Student: Which surface of the target does this 66-residue binder cover? The target is a putative gamma-glutamylcyclotransferase from Panicoideae, possibly only one domain of it.
Target sequence: MNRKPLWLVLFTGHCRFSLRGRVYPAILPVPGHAVNGKVFKGLTDRELHVFDLFEDEEYVKKTVEVSLADTSEKSLVYAYIWANEGDPDLYGEWDYEEWRKVHLKEYLEMTREFMEELGQF
Starting binder: QEGDYDVVVNFPFPDDDDGDFDFDDFILFVLDFLKRLLDERDSGESDLSIEEIREIARALFKLPPQ

Backbone model:
Amino acid sequence: MNRKPLWLVLFTGHCRFSLRGRVYPAILPVPGHAVNGKVFKGLTDRELHVFDLFEDEEYVKKTVEVSLADTSEKSLVYAYIWANEGDPDLYGEWDYEEWRKVHLKEYLEMTREFMEELGQF
Amino acid sequence: QEGDYDVVVNFPFPDDDDGDFDFDDFILFVLDFLKRLLDERDSGESDLSIEEIREIARALFKLPPQ
């Protein structure tokens, strides 16, 4: 299994929002804002299809410009942007520390159980 | 089929969740697992539907809503 390179990037002109009733965020264009993100580089067509499958109708795949956190070099990447800009479920900026307090433990337990079921670790 | 795509993920997890669990490795493992499920379905080795694979993917990458 090859590990894909992961690059820390700054995602300018966008903001990450919280969604009522969901435990995952939504990114939308917002001038003057920026968010930190990670880029998985070198995905195959098949791997991109996997992302398309689970991001589904809630997101639209768009080409966006990011800058590398270390060098400020620009790159064009795919991003999954929230499809409904007027969605009443959108509220406040994404609060990772709140998600960490409330959901991280459950998420890690689920990931460990999944890995054990597959005989990995 | 062999693309070369770069994708930004929606959940930037801080590096400080740290030496006990490598979230980046987990995401890459799940991606490989889901790709294998799709391949097995397409080859006829599995009878999972696309919808069932999507539900598995959402459970692994996103917790269910309350």

Tutor: It covers a mostly greasy surface with charged edges. The binder's first strand, Y5 to V8, forms backbone hydrogen bonds with the target's strands around F40 to L43 and Y78. Its first helix lies over the target's F40, V50, F51, F114 and M115, while its acidic residues meet the target's R3, K38, K41 and R46. The second helix sits by the target's F54, E55 and D56. Nothing here has been made or tested in a laboratory: structures and binding effects alike are computed predictions.

Student: The baseline is that starting design. What does K62E do, in the second helix?

Tutor: This mutant is predicted to bind worse, so the baseline stays. K62 lies against the target's Y24 and F54 and forms a salt bridge with the target's E55. The model gives no reliable position for E62, but a negative charge probably suits a site beside E55 poorly.

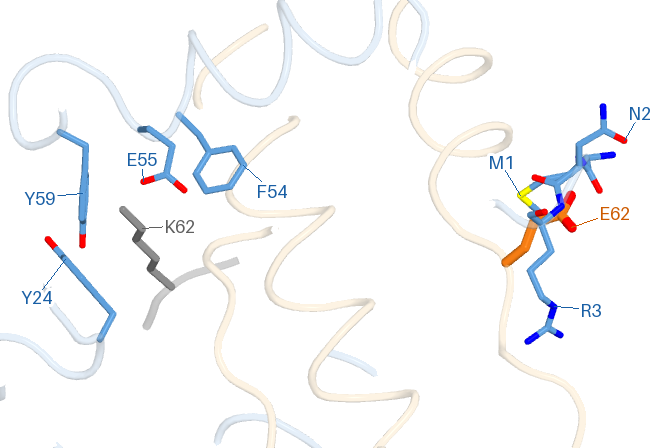
K62E laid onto the earlier pose, near the target's Y24, F54 and E55, with the old side chain gray, the new one orange and target residues blue. In every panel, a dashed line is a polar contact in that particular model; the discussion ignores those that don't recur across predictions.

Student: Next is a triple mutant: F23R, D39N and R54K.

Tutor: The modelled interface deteriorates greatly, and the baseline is unchanged. F23 rests on the target's Y107, D39 pairs with the target's R46, and R54 forms a salt bridge with the target's D56. None of the replacements can be placed with confidence. Losing an aromatic ring and a negative charge may both hurt, but the shares of the three substitutions can't be separated.

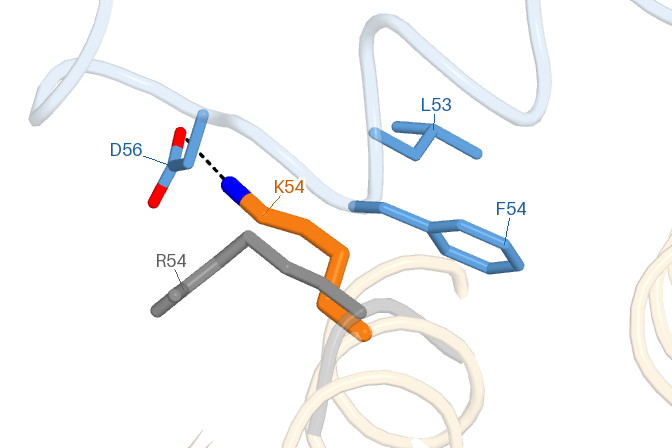
The R54K substitution beside the target's L53, F54 and D56.

Student: How does V7L fare, in the binder's strand?

Tutor: It scores level with the baseline, which is kept. L7 retains the backbone hydrogen bond with the target's F40 and the contacts with L43 and Y80, and it also reaches F51 and Y78. Elsewhere, the salt bridge from D25 to the target's R3 disappears. Perhaps the extra greasy contact and that loss cancel out.

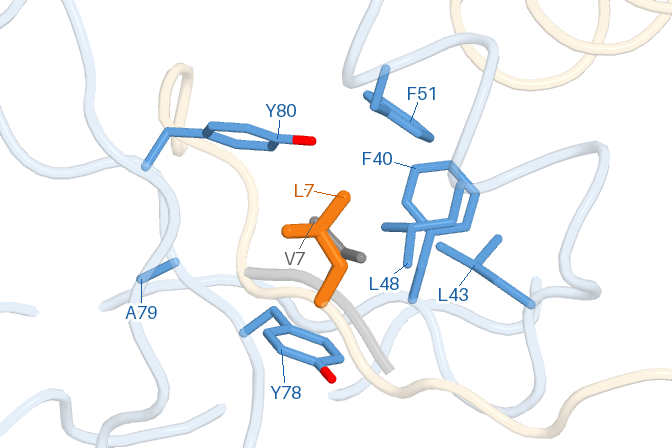
V7L among the target's F40, L43, F51, Y78 and Y80.

Student: F26Y changes one aromatic residue for another in the first helix. What follows?

Tutor: This mutant is predicted to bind better and becomes the new baseline. F26 touches the target's T111 and M115; Y26 keeps both and adds F114. Tyrosine keeps the ring while adding a polar hydroxyl, which may suit this mixed patch, though no new hydrogen bond is seen.

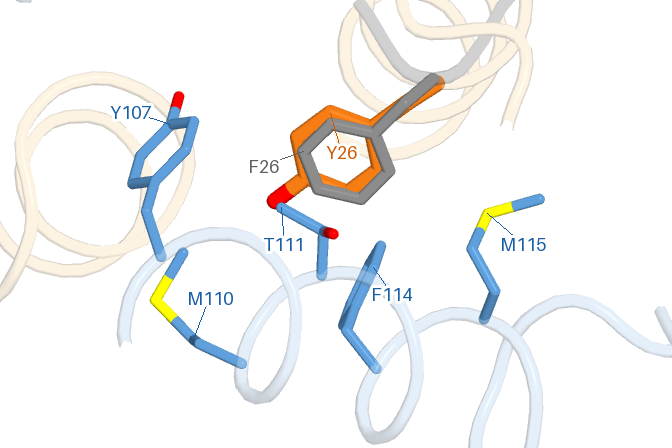
F26Y facing the target's T111, F114 and M115.

Student: From that baseline, what about N10R, K62I and P64V together?

Tutor: It scores far below the baseline, which stays. N10 lies against the target's Y59 and Y80, and its side chain hydrogen-bonds to the backbone of Y80. K62 has its salt bridge with the target's E55, while P64 has no steady contact. The new side chains have no dependable placement. Isoleucine can't replace lysine's charge, which may contribute, but no single substitution can be blamed.

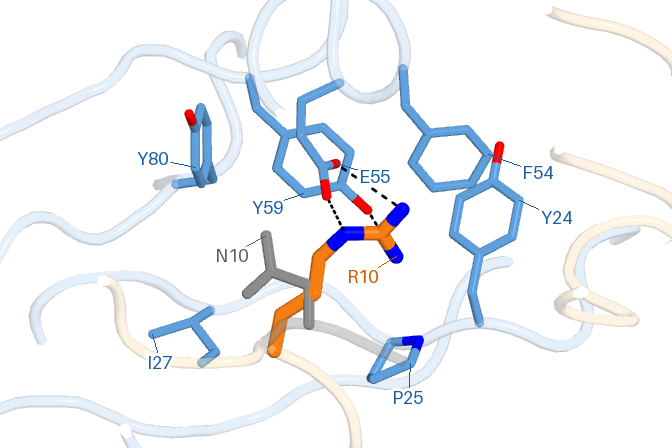
N10R near the target's E55, Y59 and Y80.

Student: Then Y5L, V7S and D22Y, two in the strand and one in the loop before the first helix?

Tutor: The predicted binding is much worse, so the baseline holds. Y5 covers the target's L43, L48 and Y78 and hydrogen-bonds to D45; V7 touches L43, F51 and Y80; D22 pairs with R3. The mutant's contacts are too uncertain to read. Loss of polar, greasy and charged partners could all matter, and the trial can't rank them.

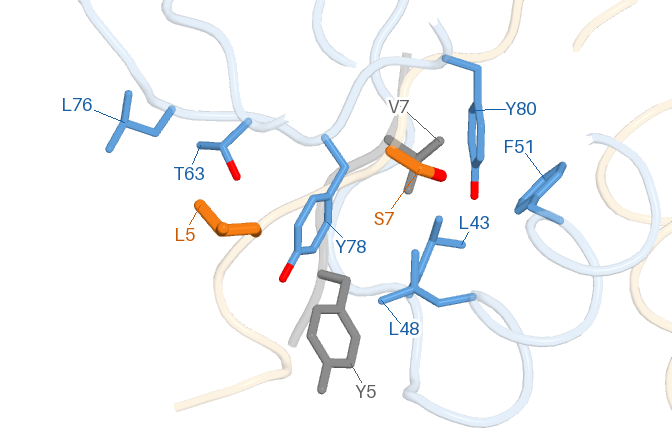
Y5L and V7S by the target's L43, L48, F51, Y78 and Y80.

Student: Another triple: V9E, F23V and D42V.

Tutor: The modelled interface deteriorates sharply, and the baseline remains. V9 touches the target's F40 and F51, F23 meets Y107, and D42 forms a salt bridge with R46. Again the replacements lack a trustworthy pose. A charge at position 9 would probably fit badly against two phenylalanines, but the other two substitutions may share the damage.

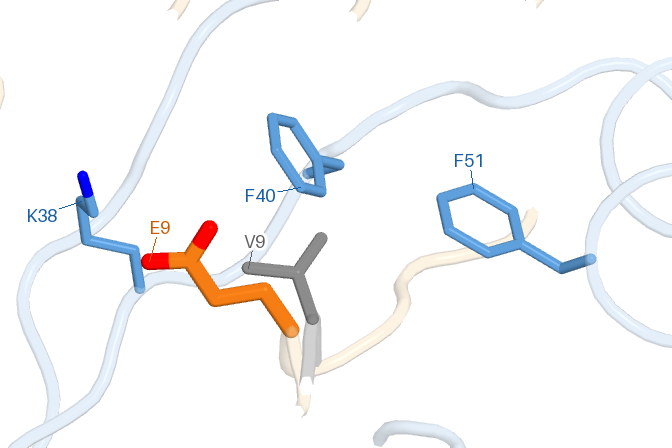
V9E beside the target's K38, F40 and F51.

Student: Back to position 7, this time with V7I alone?

Tutor: It scores below the baseline, which is retained. I7 keeps the backbone hydrogen bond with the target's F40 and touches more of its neighbors, adding F40's side chain and Y78. Local contacts therefore don't explain the drop. The nearby loop does shift: F11 gains the target's Y24, P25 and W94, while P12 loses Y24 and W99 and P14 loses L104. That rearrangement may be the cost.

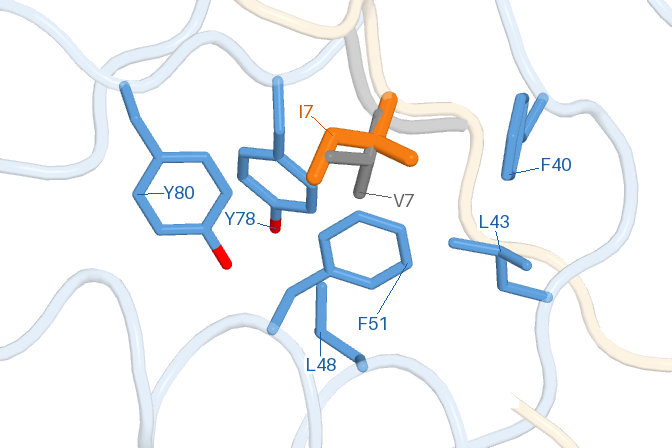
V7I with the target's F40, L43, F51, Y78 and Y80.

Student: And V7I combined with V8L and L63G?

Tutor: This mutant is predicted to bind better and is the new baseline. I7 touches the target's L43, L48, F51 and Y80. L8 keeps its backbone hydrogen bond with Y78 and trades V77 for F11 and G37, still touching V39 and A79. G63 makes only faint contact with Y107 and M110, though P64 now reaches M110. Since V7I alone is worse, the gain probably depends on V8L, L63G or the combination.

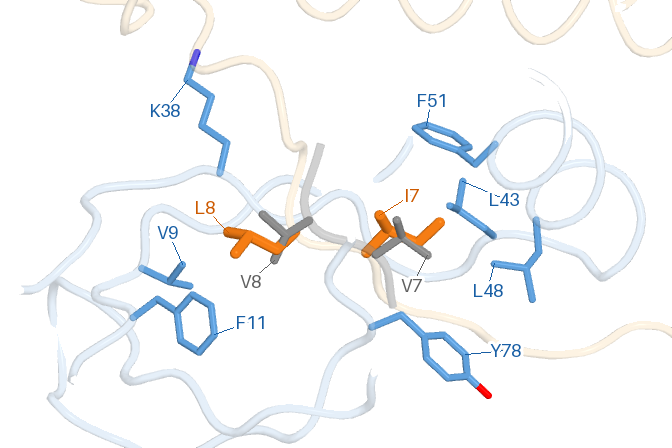
V7I and V8L near the target's F11, L43, L48, F51 and Y78.

Student: What does P12I do in the loop after the strand?

Tutor: The modelled interface deteriorates, so the baseline stays. P12 lies against the target's W94; I12 turns up against K38 instead. The salt bridge from D22 to the target's R3 also goes, as does R54's contact with D56. Leaving the tryptophan may be part of the cost.

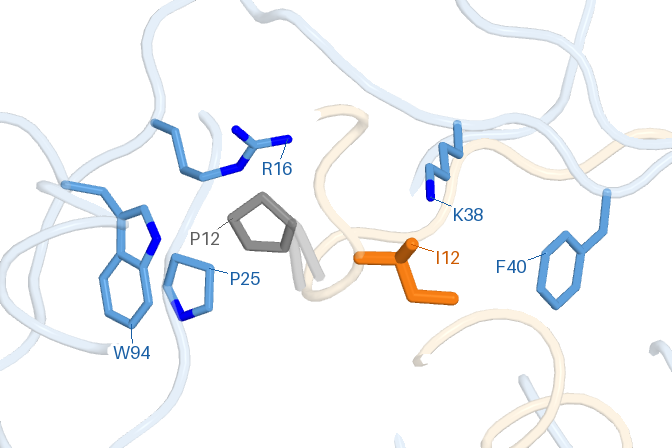
P12I between the target's K38 and W94.

Student: One residue earlier, F11K?

Tutor: Predicted binding is far worse, and the baseline is kept. F11 sits on the target's W99, whereas K11 only grazes R16 and Y107. F23 moves onto W99, yet that doesn't rescue the mutant. Swapping an aromatic ring for a flexible charged chain probably wastes this greasy spot.

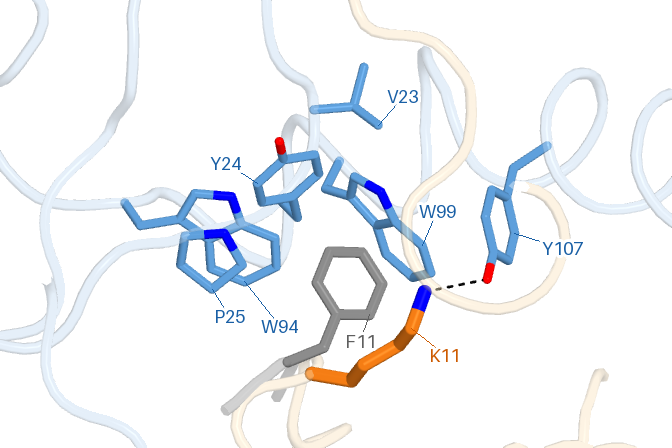
F11K near the target's W94, W99 and Y107.

Student: L34P, in the middle of the first helix?

Tutor: It scores far below the baseline, which remains. Position 34 touches the target's V50 both before and after, so its own contact doesn't explain the fall. Proline disfavors the middle of a helix, and that is the likelier cause. Elsewhere, L28 loses the target's K4 and F40, and D22 loses its salt bridge with R3.

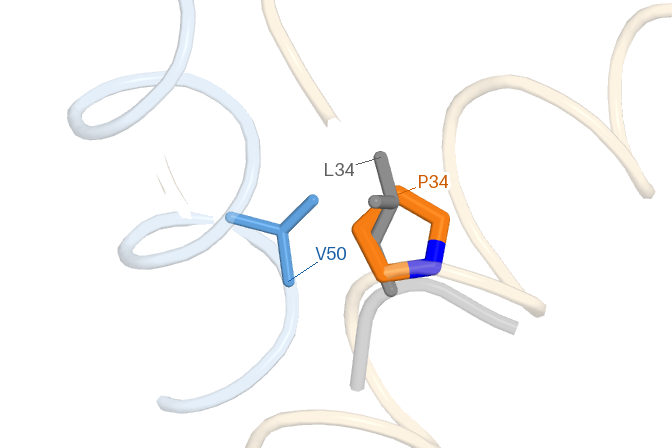
L34P against the target's V50.

Student: Now Y5W, D24E and F61W in one mutant?

Tutor: The modelled interface is much worse, and the baseline stands. W5 keeps the backbone hydrogen bonds with the target's G42 and L43 and the one to D45, but no longer touches T44. E24 holds its salt bridge with R3 and loses the one with K38. W61 even gains F51 and a hydrogen bond to E55, while R58 loses its contacts with F54. These mixed changes don't account for so large a drop, nor do they single out a culprit.

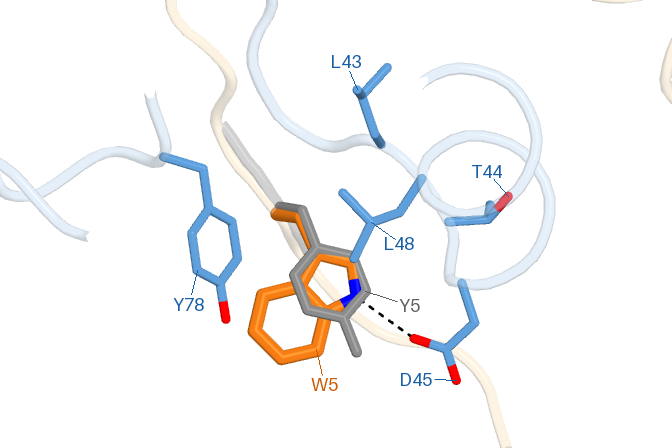
Y5W beside the target's L43, T44, D45, L48 and Y78.

Student: L8A shortens the side chain at position 8. How does it do?

Tutor: It is predicted to bind worse, leaving the baseline in place. A8 keeps the backbone hydrogen bond with the target's Y78 and still touches F11 and A79, but G37 and V39 are lost. The smaller side chain probably fills this pocket less well.

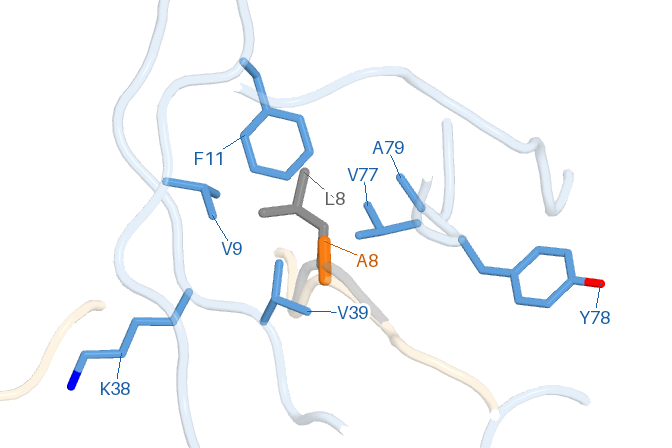
L8A among the target's F11, V39, Y78 and A79.

Student: D15E keeps the charge but lengthens the side chain. Does that matter?

Tutor: The modelled interface improves, and this mutant becomes the new baseline. D15 has only marginal contact with the target's K38 and Y96. E15 lies firmly against Y96, and its backbone hydrogen-bonds there too. The longer side chain probably reaches the tyrosine better. N10 also regains the target's Y80.

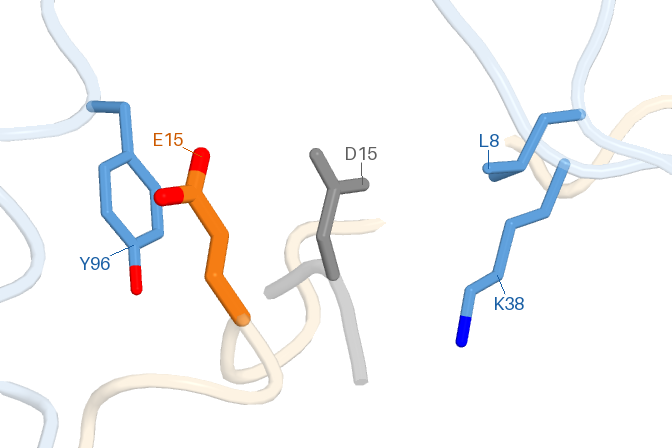
D15E near the target's K38 and Y96.

Student: N10D, D24E and L28N together?

Tutor: There is no real change in predicted binding, so the baseline is kept. D10 leaves the target's Y59 and Y80 and ends up near E55, a like charge. E24 retains the salt bridge with R3. N28 still touches R3, K4 and F40, and its side chain adds a hydrogen bond to the backbone of K4. Gains and losses may balance, but the trial can't show how each substitution fares alone.

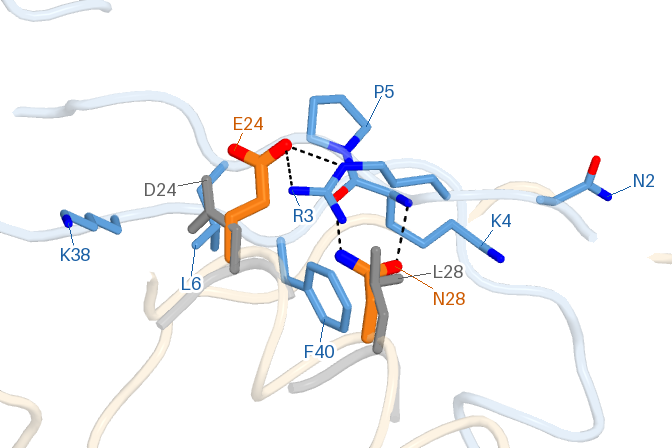
D24E and L28N around the target's R3, K4, L6 and F40.

Student: And V9L, a larger greasy side chain?

Tutor: This mutant scores below the baseline, which stays. L9 keeps the backbone hydrogen bond with the target's K38 and adds contact with F40 and F51, so its own contacts don't explain the result. Nearby, N10 loses Y80, F11 loses F54 and P12 loses Y24. The bulkier side chain may disturb that loop.

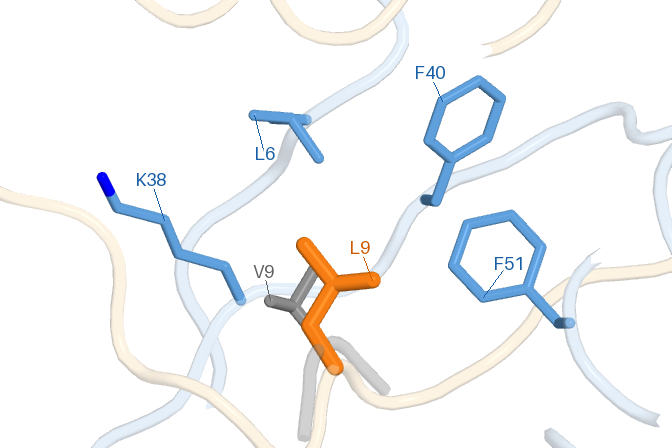
V9L with the target's K38, F40 and F51.

Student: Which design is best overall?

Tutor: The D15E mutant, which also carries V7I, V8L, F26Y and L63G. It is predicted to bind far better than the starting design.
Final binder: QEGDYDILVNFPFPEDDDGDFDFDDYILFVLDFLKRLLDERDSGESDLSIEEIREIARALFKGPPQ

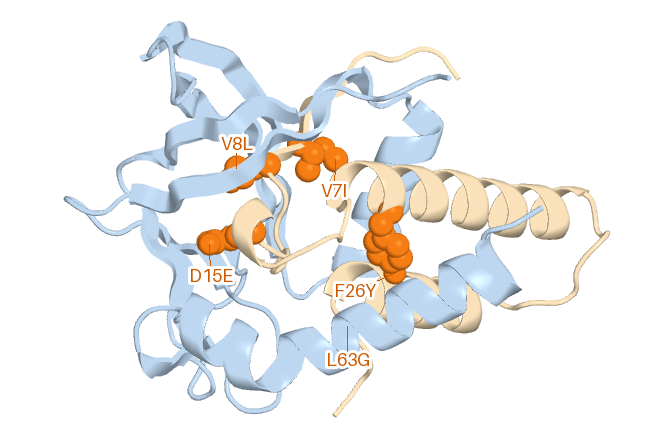
The whole final complex, with the target pale blue, the binder pale orange and the side chains that differ from the start shown as orange spheres.

Student: So what does this target want from a binder?

Tutor: The predictions favor a strand that keeps its backbone hydrogen bonds with the target's K38, F40, G42, L43 and Y78, and carries side chains of the right size. Leucine at position 8 does better than alanine against the target's F11, V39 and A79. Valine at 9 does better than leucine, so more contact isn't always a gain. At 7, leucine changes nothing and isoleucine helps only in company.

In the loop, they favor an aromatic residue at 11 near the target's W99 and F54, proline at 12 by W94, and glutamate at 15 to reach Y96. On the first helix, tyrosine at 26 suits T111, F114 and M115, and proline at 34 is best avoided.

Charges should complement the target: a positive residue at 62 faces E55, and glutamate there is worse. Acidic residues at 22, 25, 39 and 42 sit well placed for R3 and R46, though their replacements were only tried in groups, so their individual worth stays uncertain. The same doubt covers Y5, F23 and R54. Above all, the predictions advise against putting charge on greasy spots, and against judging a substitution by its own contacts alone.